# Designing a minibinder against a phage head-tail joining protein

The chemical problem at this site was to cover scattered hydrophobic side chains while accommodating the acidic groups among them. The target, a phage head-tail joining protein from Lactobacillales, offered strands bearing tryptophan, isoleucine and valine alongside carboxylates, and a loop that mixed valine and leucine with histidines and more acids.

Target sequence: MATFFVERYAEVGLNRLKEPIYQWQRDSDPVNGWFDMLTGDEASSTNSFIAESSHIFVTEDVTLDVSSQCRLYNNKSGLTFEITYVDNPVELDHHLEIYCKRVV

Starting minibinder, 88 residues: GERVVEVRPLYWGGPPSQARHYRVEVEPEGSDDPAARRIVVLVDRDAPSAPELVERVRAKGDFTVYEIDEPLRSPEEARALMRELLRQ

Computed backbone of the complex, before any changes:
Amino acid sequence: MATFFVERYAEVGLNRLKEPIYQWQRDSDPVNGWFDMLTGDEASSTNSFIAESSHIFVTEDVTLDVSSQCRLYNNKSGLTFEITYVDNPVELDHHLEIYCKRVV
Amino acid sequence: GERVVEVRPLYWGGPPSQARHYRVEVEPEGSDDPAARRIVVLVDRDAPSAPELVERVRAKGDFTVYEIDEPLRSPEEARALMRELLRQ
């Protein structure tokens, strides 16, 4: 079991030139699930976002408001992962498969 | 006939490295229309998750499920089994 926090890139205000200021905002509630490296079989996927991914996060929180515009933060390791694709496999509404890759 | 387009493990309620089930996408031969594709779920009958997975897939009504007796060890084995099933 691993715990992650979703981060969202959101407008938080304007600078003095009336240009938007964007910052990553971290959700306060954690998300629990299973996190692992992909085995390489996904590189043959017809979905290029899945094919470029290095890791997968599996969570049973099927109502989680998350998308490829978000990223995942692990507060124990300090590592951040960019979400590449979110799947509800077979539309079963049982779990989410969140494909991601490490932010360098 | 039909051909296999993609095989992915279906990660269910546990470590992804321990996946027992597979999601397979198939299409008519000669088609490049994504709308003609259909989803087949291969379920390891001996997995603890199998009864719930089968129930949920059948409740959706739009997907084919095969319960398998011999565990699949890889996506390659799932692909080979799916090709055999399509010949029948």
């Amino acid at each position: 079991m691993a715990t992650f926090f979703v981060e969202r890139y959101a407008e938080v205000g304007l600078n003095r030139l009336k240009e938007p200021i964007y910052q990553w905002q971290r959700d306060s509630d954690p998300v629990n699930g299973w996190f692992d490296m992909l085995t390489g079989d996904e590189a043959s996927s017809t979905n290029s976002f899945i094919a470029e991914s290095s890791h997968i996060f599996v969570t049973e929180d099927v109502t989680l408001d998350v998308s490829s515009q978000c990223r995942l933060y692990n507060n124990k390791s300090g590592l951040t992962f960019e979400i590449t694709y979110v799947d509800n496999p077979v539309e079963l509404d049982h779990h989410l498969e969140i494909y991601c890759k490490r932010v360098v | 006939g039909e051909r296999v387009v993609e095989v992915r493990p279906l990660y269910w309620g546990g470590p992804p490295s321990q996946a027992r089930h597979y999601r397979v996408e198939v299409e008519p031969e000669g088609s490049d229309d994504p709308a003609a594709r259909r989803i087949v779920v291969l379920v390891d009958r001996d997995a603890p998750s199998a009864p719930e997975l089968v129930e949920r897939v059948r409740a959706k009504g739009d997907f084919t499920v095969y319960e398998i007796d011999e565990p699949l060890r890889s996506p390659e084995e799932a692909r080979a089994l799916m090709r055999e099933l399509l010949r029948q």

All structures and binding outcomes here were predicted, with no experimental measurements behind them.

In the starting model, the binder's first strand placed R8 against target I50, D87 and Y99. The following binder loop, including Y11, W12, P15 and P16, stretched across the target's strands and reached its H94 and H95. The binder's second and third strands met target V90, and its first helix lay against target L92. Each round began from the best design so far.

1. V5A/E52K/F63L underperformed the starting design in silico and was dropped. Binder F63, in a loop, had rested against target V90, while V5 in the first strand and E52 in the first helix had only grazed target T46 and H94, respectively. The variant could not be placed reliably on the target, and no single replacement could be blamed.

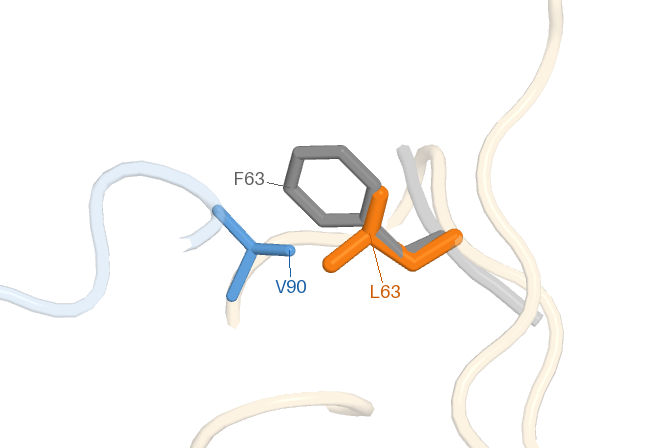
F63L beside target V90, with the old side chain gray, the new one orange and target residues blue, as in all the close-ups. Throughout, dashed lines are the polar contacts of just the one model drawn; the text goes by what most predictions agree on, which may be fewer bonds.

2. V57E/F63N was predicted to impair binding severely. Binder V57, in the first helix, had touched target L92, and binder F63 had covered target V90. No dependable complex emerged. Putting polar groups opposite these aliphatic side chains was plausibly costly, although the replacements were not tested separately.

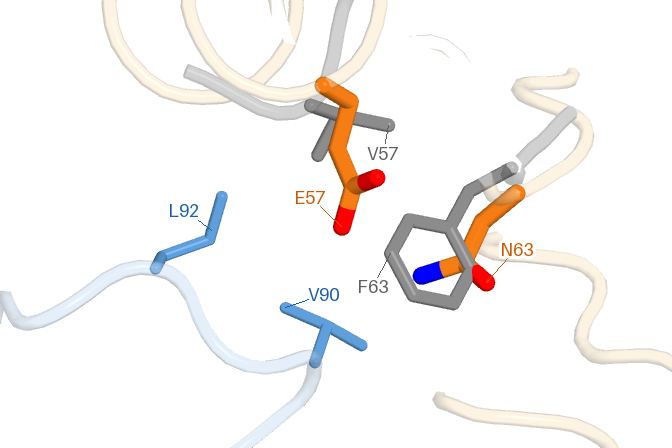
V57E/F63N with target V90 and L92.

3. E76R left predicted affinity about the same and was not kept. Binder E76, in the second helix, had sat near the like charge of target D41. Arginine removed that pairing but hardly reached the aspartate, suggesting that charge at this spot mattered little.

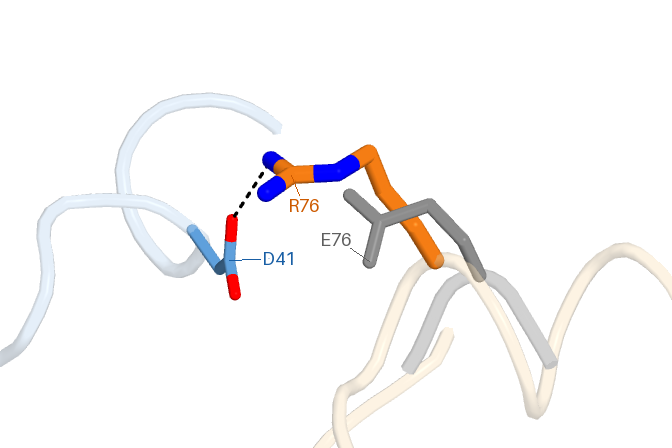
E76R near target D41.

4. With L53K, predicted affinity fell sharply. Binder L53, in the first helix, had only brushed target L92, and the variant had no reliable placement. So faint a contact hardly explained the loss. The leucine may have supported the helix within the binder, or lysine may have been awkward beside a hydrophobic patch.

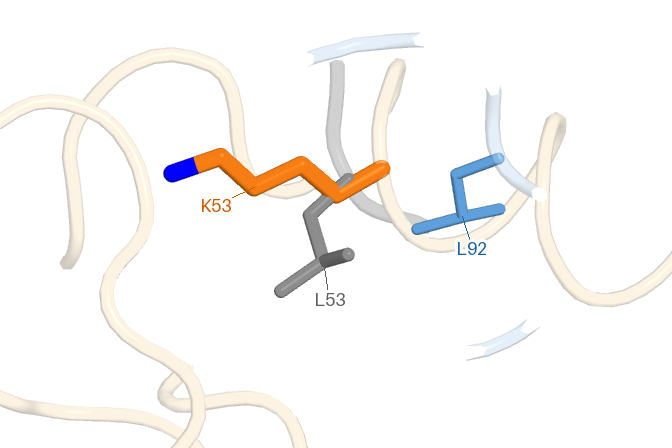
L53K near target L92.

5. G14W/P16F was expected to hurt binding, and the starting design stayed. In the binder loop, G14 had skimmed target W34, while P16 had fitted against target D36 and I56. The model found no convincing arrangement afterward. The aromatic rings could have crowded the surface, or losing glycine or proline could have reshaped the loop.

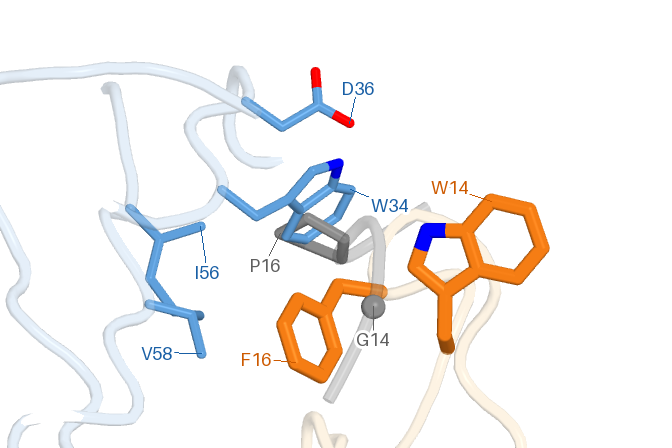
G14W/P16F with target W34, D36, I56 and V58.

6. E6D/W12Y/D62R outperformed the starting design in silico and became the best design so far. The shorter binder D6 kept the hydrogen bond to target S45. Binder Y12 retained the tryptophan's contacts with target H94 and H95 and also reached target L92. At binder loop position 62, previously without a steady partner, arginine formed a salt bridge with target E91, a sensible match for that acidic loop. Elsewhere, binder L10 settled against target P89 and V90, and binder V57 left target L92. The credit could not be divided among the replacements.

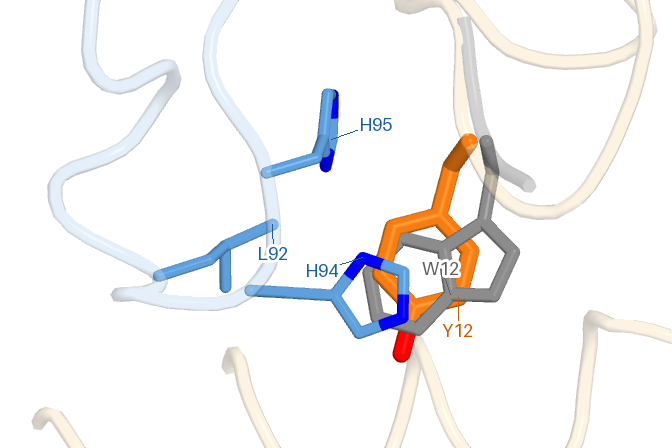
W12Y with target L92, H94 and H95.

7. Y11P was predicted to improve binding greatly and was carried forward. The binder's tyrosine had hydrogen-bonded to target E42, lain against target I56, V58 and E97, and made backbone hydrogen bonds with target H95 and E97. Proline kept only the contact with target V58 and the backbone bond to target H95. Its neighbors gained, however: binder R8 formed a salt bridge with target E97, binder P16 reached target V58, and binder S17 hydrogen-bonded to target D36, although binder Y12 lost target H95. A small, constrained ring may have set the loop in a shape that let the surrounding residues fit better.

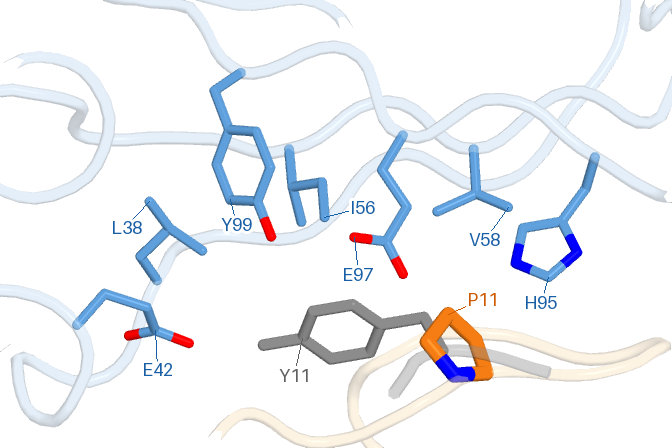
Y11P among target E42, I56, V58, H95 and E97.

8. P15T made binding far less likely, by the model. Threonine still lay against target W34, as the binder's loop proline had. Farther away, binder R23 gained salt bridges with target D87 and E97 and contact with target P89, while binder R8 lost its bridge to target E97 and binder D6 its hydrogen bond to target S45. These trades did not clearly explain the drop; the loop may have needed proline's backbone restraint.

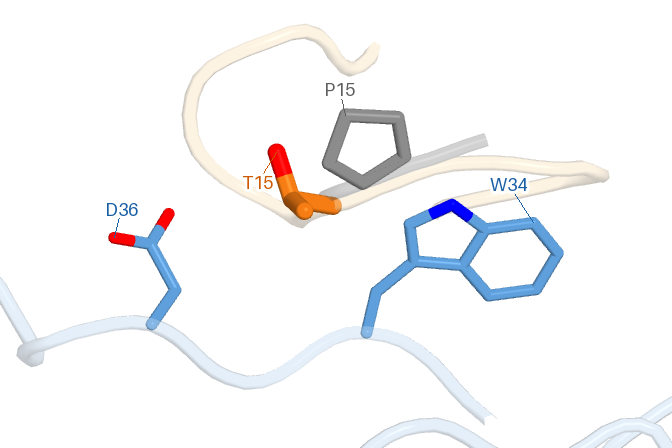
P15T with target W34 and D36.

9. P15D underperformed badly in silico. Aspartate kept only a trace of the proline's contact with target W34, and the loop's contacts shifted. Binder P11 traded target V58 for H95, binder P16 traded target I56 for W34, and binder S17 lost its backbone hydrogen bond with target D36 as binder G13 gained one with target H94. Together with the threonine result, this suggested that P15 held the loop in register.

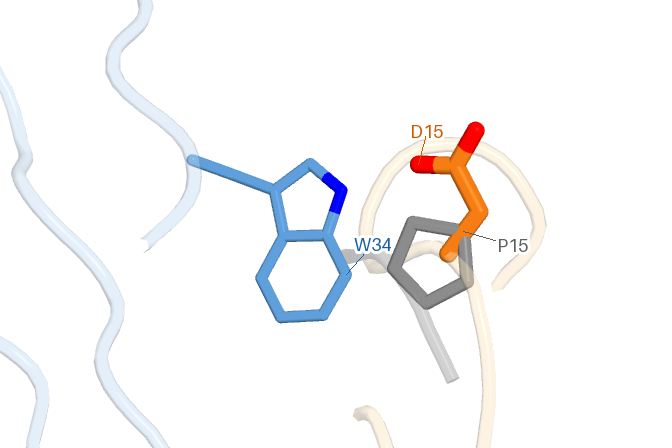
P15D beside target W34, with the old binder superimposed on the new pose.

10. P75Y was expected neither to help nor to hurt, so proline stayed. In the binder's second helix, tyrosine preserved the contact with target D41 and added a hydrogen bond to target E42. That bond may have done little more than replace bonds to water.

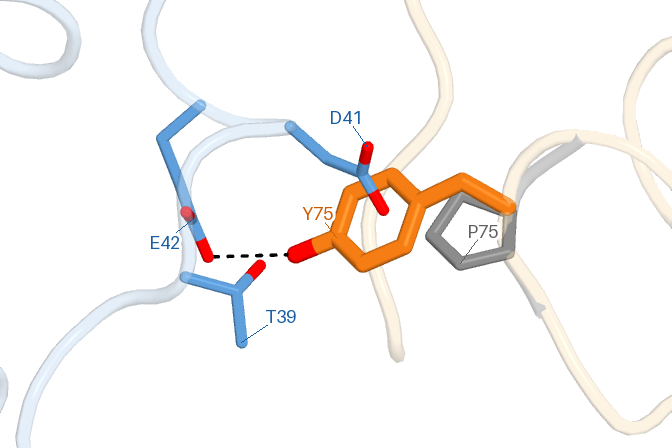
P75Y with target T39, D41 and E42.

11. G14M sent predicted affinity steeply down. The binder's loop glycine had made only glancing contact with target W34, and the variant gave no trustworthy complex. Glycine may have allowed a backbone turn or a close approach that methionine could not.

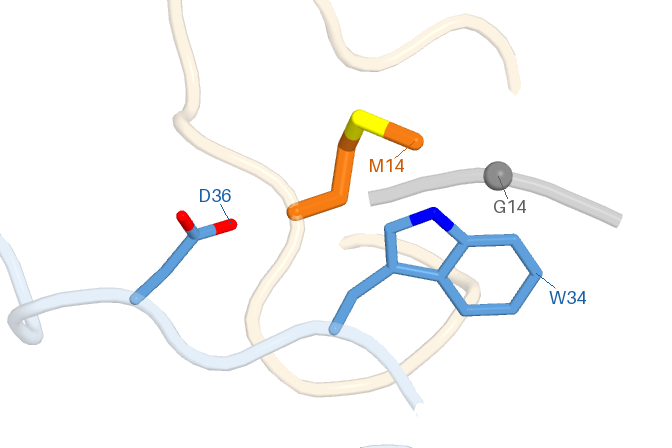
G14M near target W34 and D36, with the variant superimposed on the earlier design's pose.

12. P16H was predicted to impair binding heavily. Binder P16 had nestled against target D36, I56 and V58, whereas the histidine variant could not be positioned with confidence. A larger, more polar ring probably suited this partly aliphatic surface poorly, and it also gave up proline's restraint on the loop.

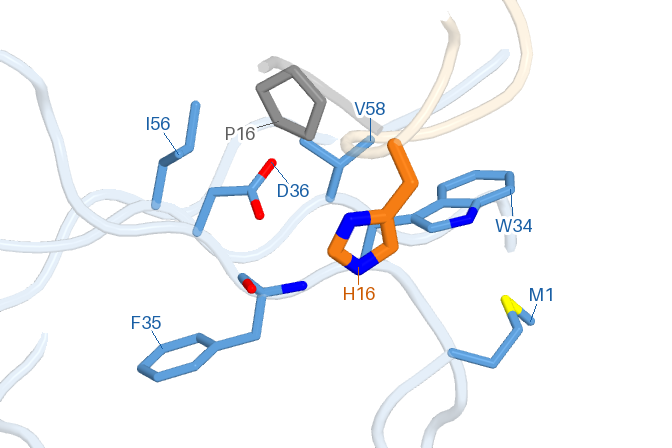
P16H with target W34, D36, I56 and V58, the variant overlaid on the earlier design's pose.

13. With E52V, binding became much less likely, by the model. Binder E52 had scarcely touched target H94, and no reliable complex remained, so the contacts left the result unexplained. Valine's poor helix propensity, or the loss of the charge, might have unsettled the first helix.

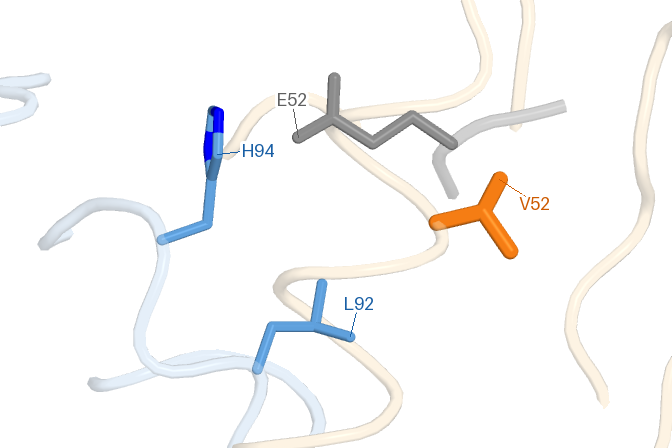
E52V near target L92 and H94, with the variant placed in the earlier design's pose.

14. P9R/F63A raised predicted affinity, and both replacements joined the best design so far. In the binder's first strand, P9 had grazed target E42 and E97, and arginine grazed only the latter, without a salt bridge. Binder F63 had leaned on target V90 and E91, whereas alanine just brushed the valine. Meanwhile binder R56 and V57 closed onto target L92, and binder P11 exchanged target V58 for E97. Binder D6 lost its packing against target S45, as did binder L10 against target V90. Less bulk may have let the helix settle, or added positive charge may have suited the acidic surface; neither effect was isolated.

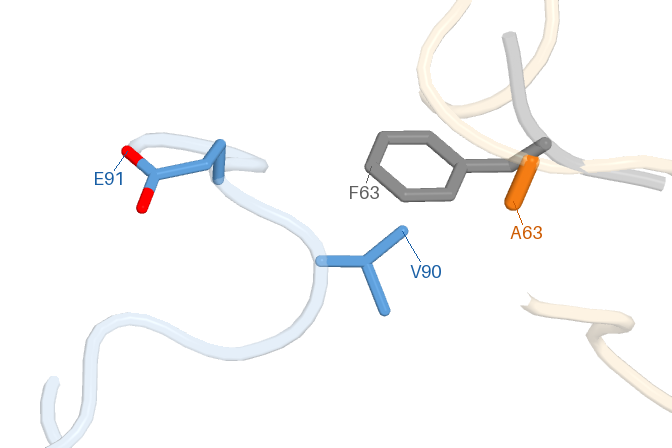
F63A with target V90 and E91.

15. Y12S/E76Y was expected to hurt binding greatly. Binder Y12 had rested on target H94, and binder E76 had remained near target D41. No credible arrangement was found for the variant. Because position 76 had tolerated arginine, loss of the loop's aromatic ring was the likelier cause, though an unproven one.

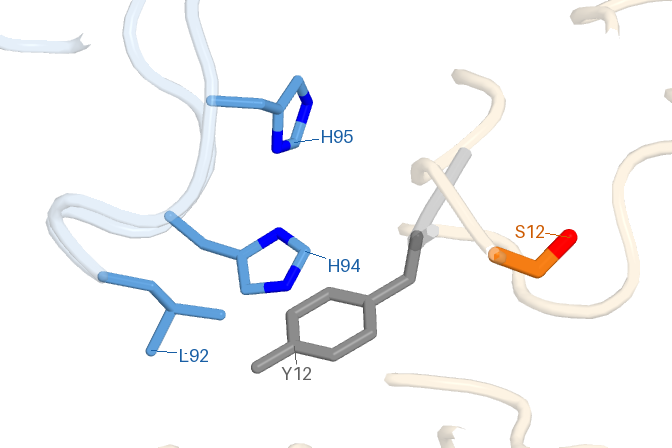
Y12S with target L92, H94 and H95.

16. D6S/L10P/I39P underperformed by a wide margin in silico. Binder D6 had lightly touched target S45 and T46, binder L10 had covered target P89, and binder I39, in the third strand, had met target V90. The new complex was too uncertain to interpret. Proline lacks the amide hydrogen used in strand pairing, so damage to the fold was as plausible as lost hydrophobic contact.

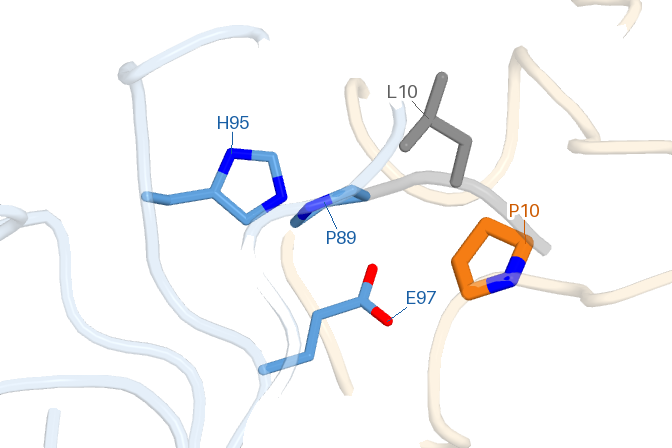
L10P with target P89, H95 and E97, the variant overlaid on the earlier design's pose.

17. For L10F/P16Y/E76Y, predicted affinity fell a long way. Binder L10 had fitted against target P89 and binder P16 against target D36, I56 and V58, with binder E76 near target D41. The variant had no dependable placement. The result agreed with earlier losses involving large rings at position 16, but the other replacements could have contributed.

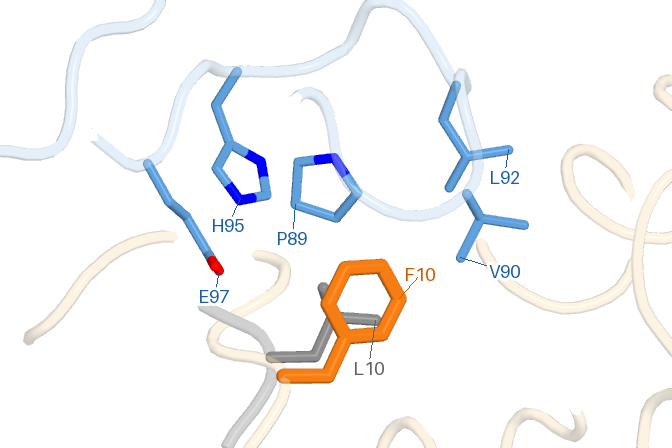
L10F with target P89, V90, L92, H95 and E97.

18. D6E/R62V performed about as well in silico as the best design so far and was not adopted. Where the binder's aspartate had only skimmed target S45 and T46, glutamate hydrogen-bonded to both. Valine rested against target E91, which the arginine had by then only grazed, and binder Y12 regained target L92. The added contacts brought no net predicted benefit, suggesting some freedom at these positions, unless opposing effects cancelled.

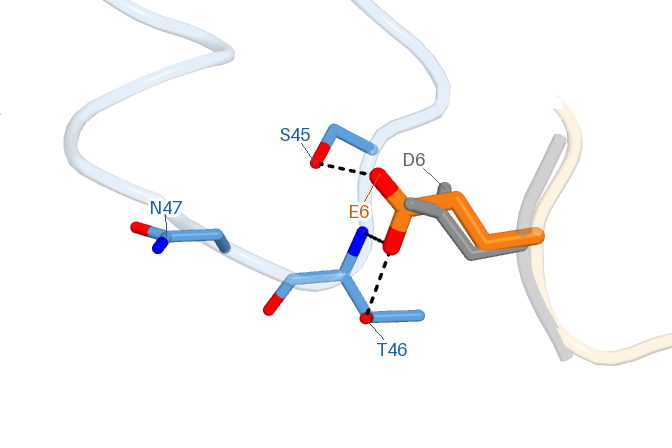
D6E with target S45, T46 and N47.

19. R23V made no appreciable difference to predicted binding, and arginine was retained. From the binder's second strand, both side chains lay against target V90. The arginine had probably been serving through its hydrocarbon portion, a role that valine could also fill.

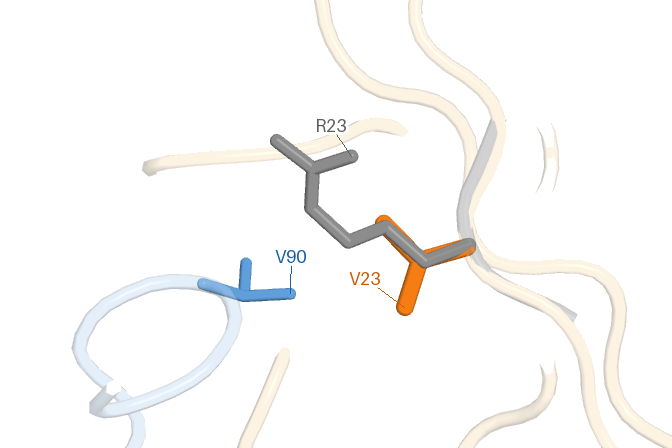
R23V beside target V90.

The best design overall came from round 14. It carried E6D/P9R/Y11P/W12Y/D62R/F63A and far outperformed the starting design in silico, with a confidently modelled interface.

Final sequence: GERVVDVRRLPYGGPPSQARHYRVEVEPEGSDDPAARRIVVLVDRDAPSAPELVERVRAKGRATVYEIDEPLRSPEEARALMRELLRQ

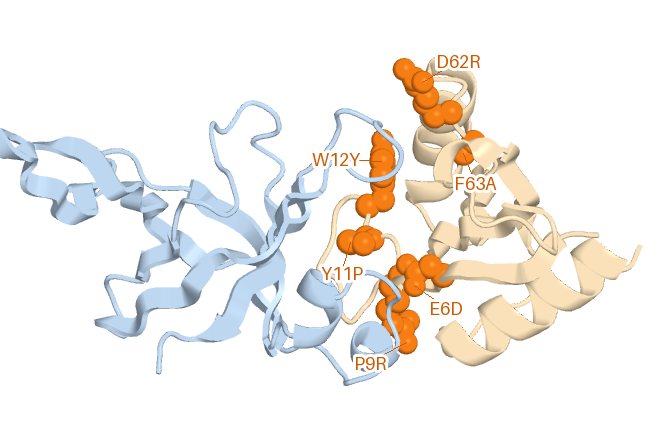
The final complex, with the target pale blue, the binder pale orange and side chains that differ from the start shown as orange spheres.

Across the target's strands, the predictions favored a compact, constrained binder loop. Proline at binder position 11 gave the clearest gain, ending against target E97 with a backbone hydrogen bond to target H95. The loop also fared best with glycine at 14, proline at 15 against target W34, and proline at 16 against target D36, I56 and V58. Evidence for a leucine at 10 on target P89 and an aromatic ring at 12 on target H94 was weaker, since it came from combined replacements.

Around the target's V90 and L92, the favored design offered hydrocarbon surfaces from binder positions 23, 39, 41 and 57. Its polar contacts came from binder R8, bridging target D87 and E97, binder S17 on target D36, binder R56 on the backbone of target L92 and D93, and binder K60 paired with target D93. Those polar residues were never replaced, so their importance rested on the modelled structure alone.

The predictions argued against bulky side chains at binder positions 14 and 16, against giving up P15, and against disturbing E52 or L53, however little those helix residues touched the target. Less directly, they discouraged polar groups facing target V90 and L92, and proline in the third strand. Extra hydrogen bonds from binder positions 6 and 75 offered no evident advantage, and preserving the loop's shape appeared to matter more than adding contacts.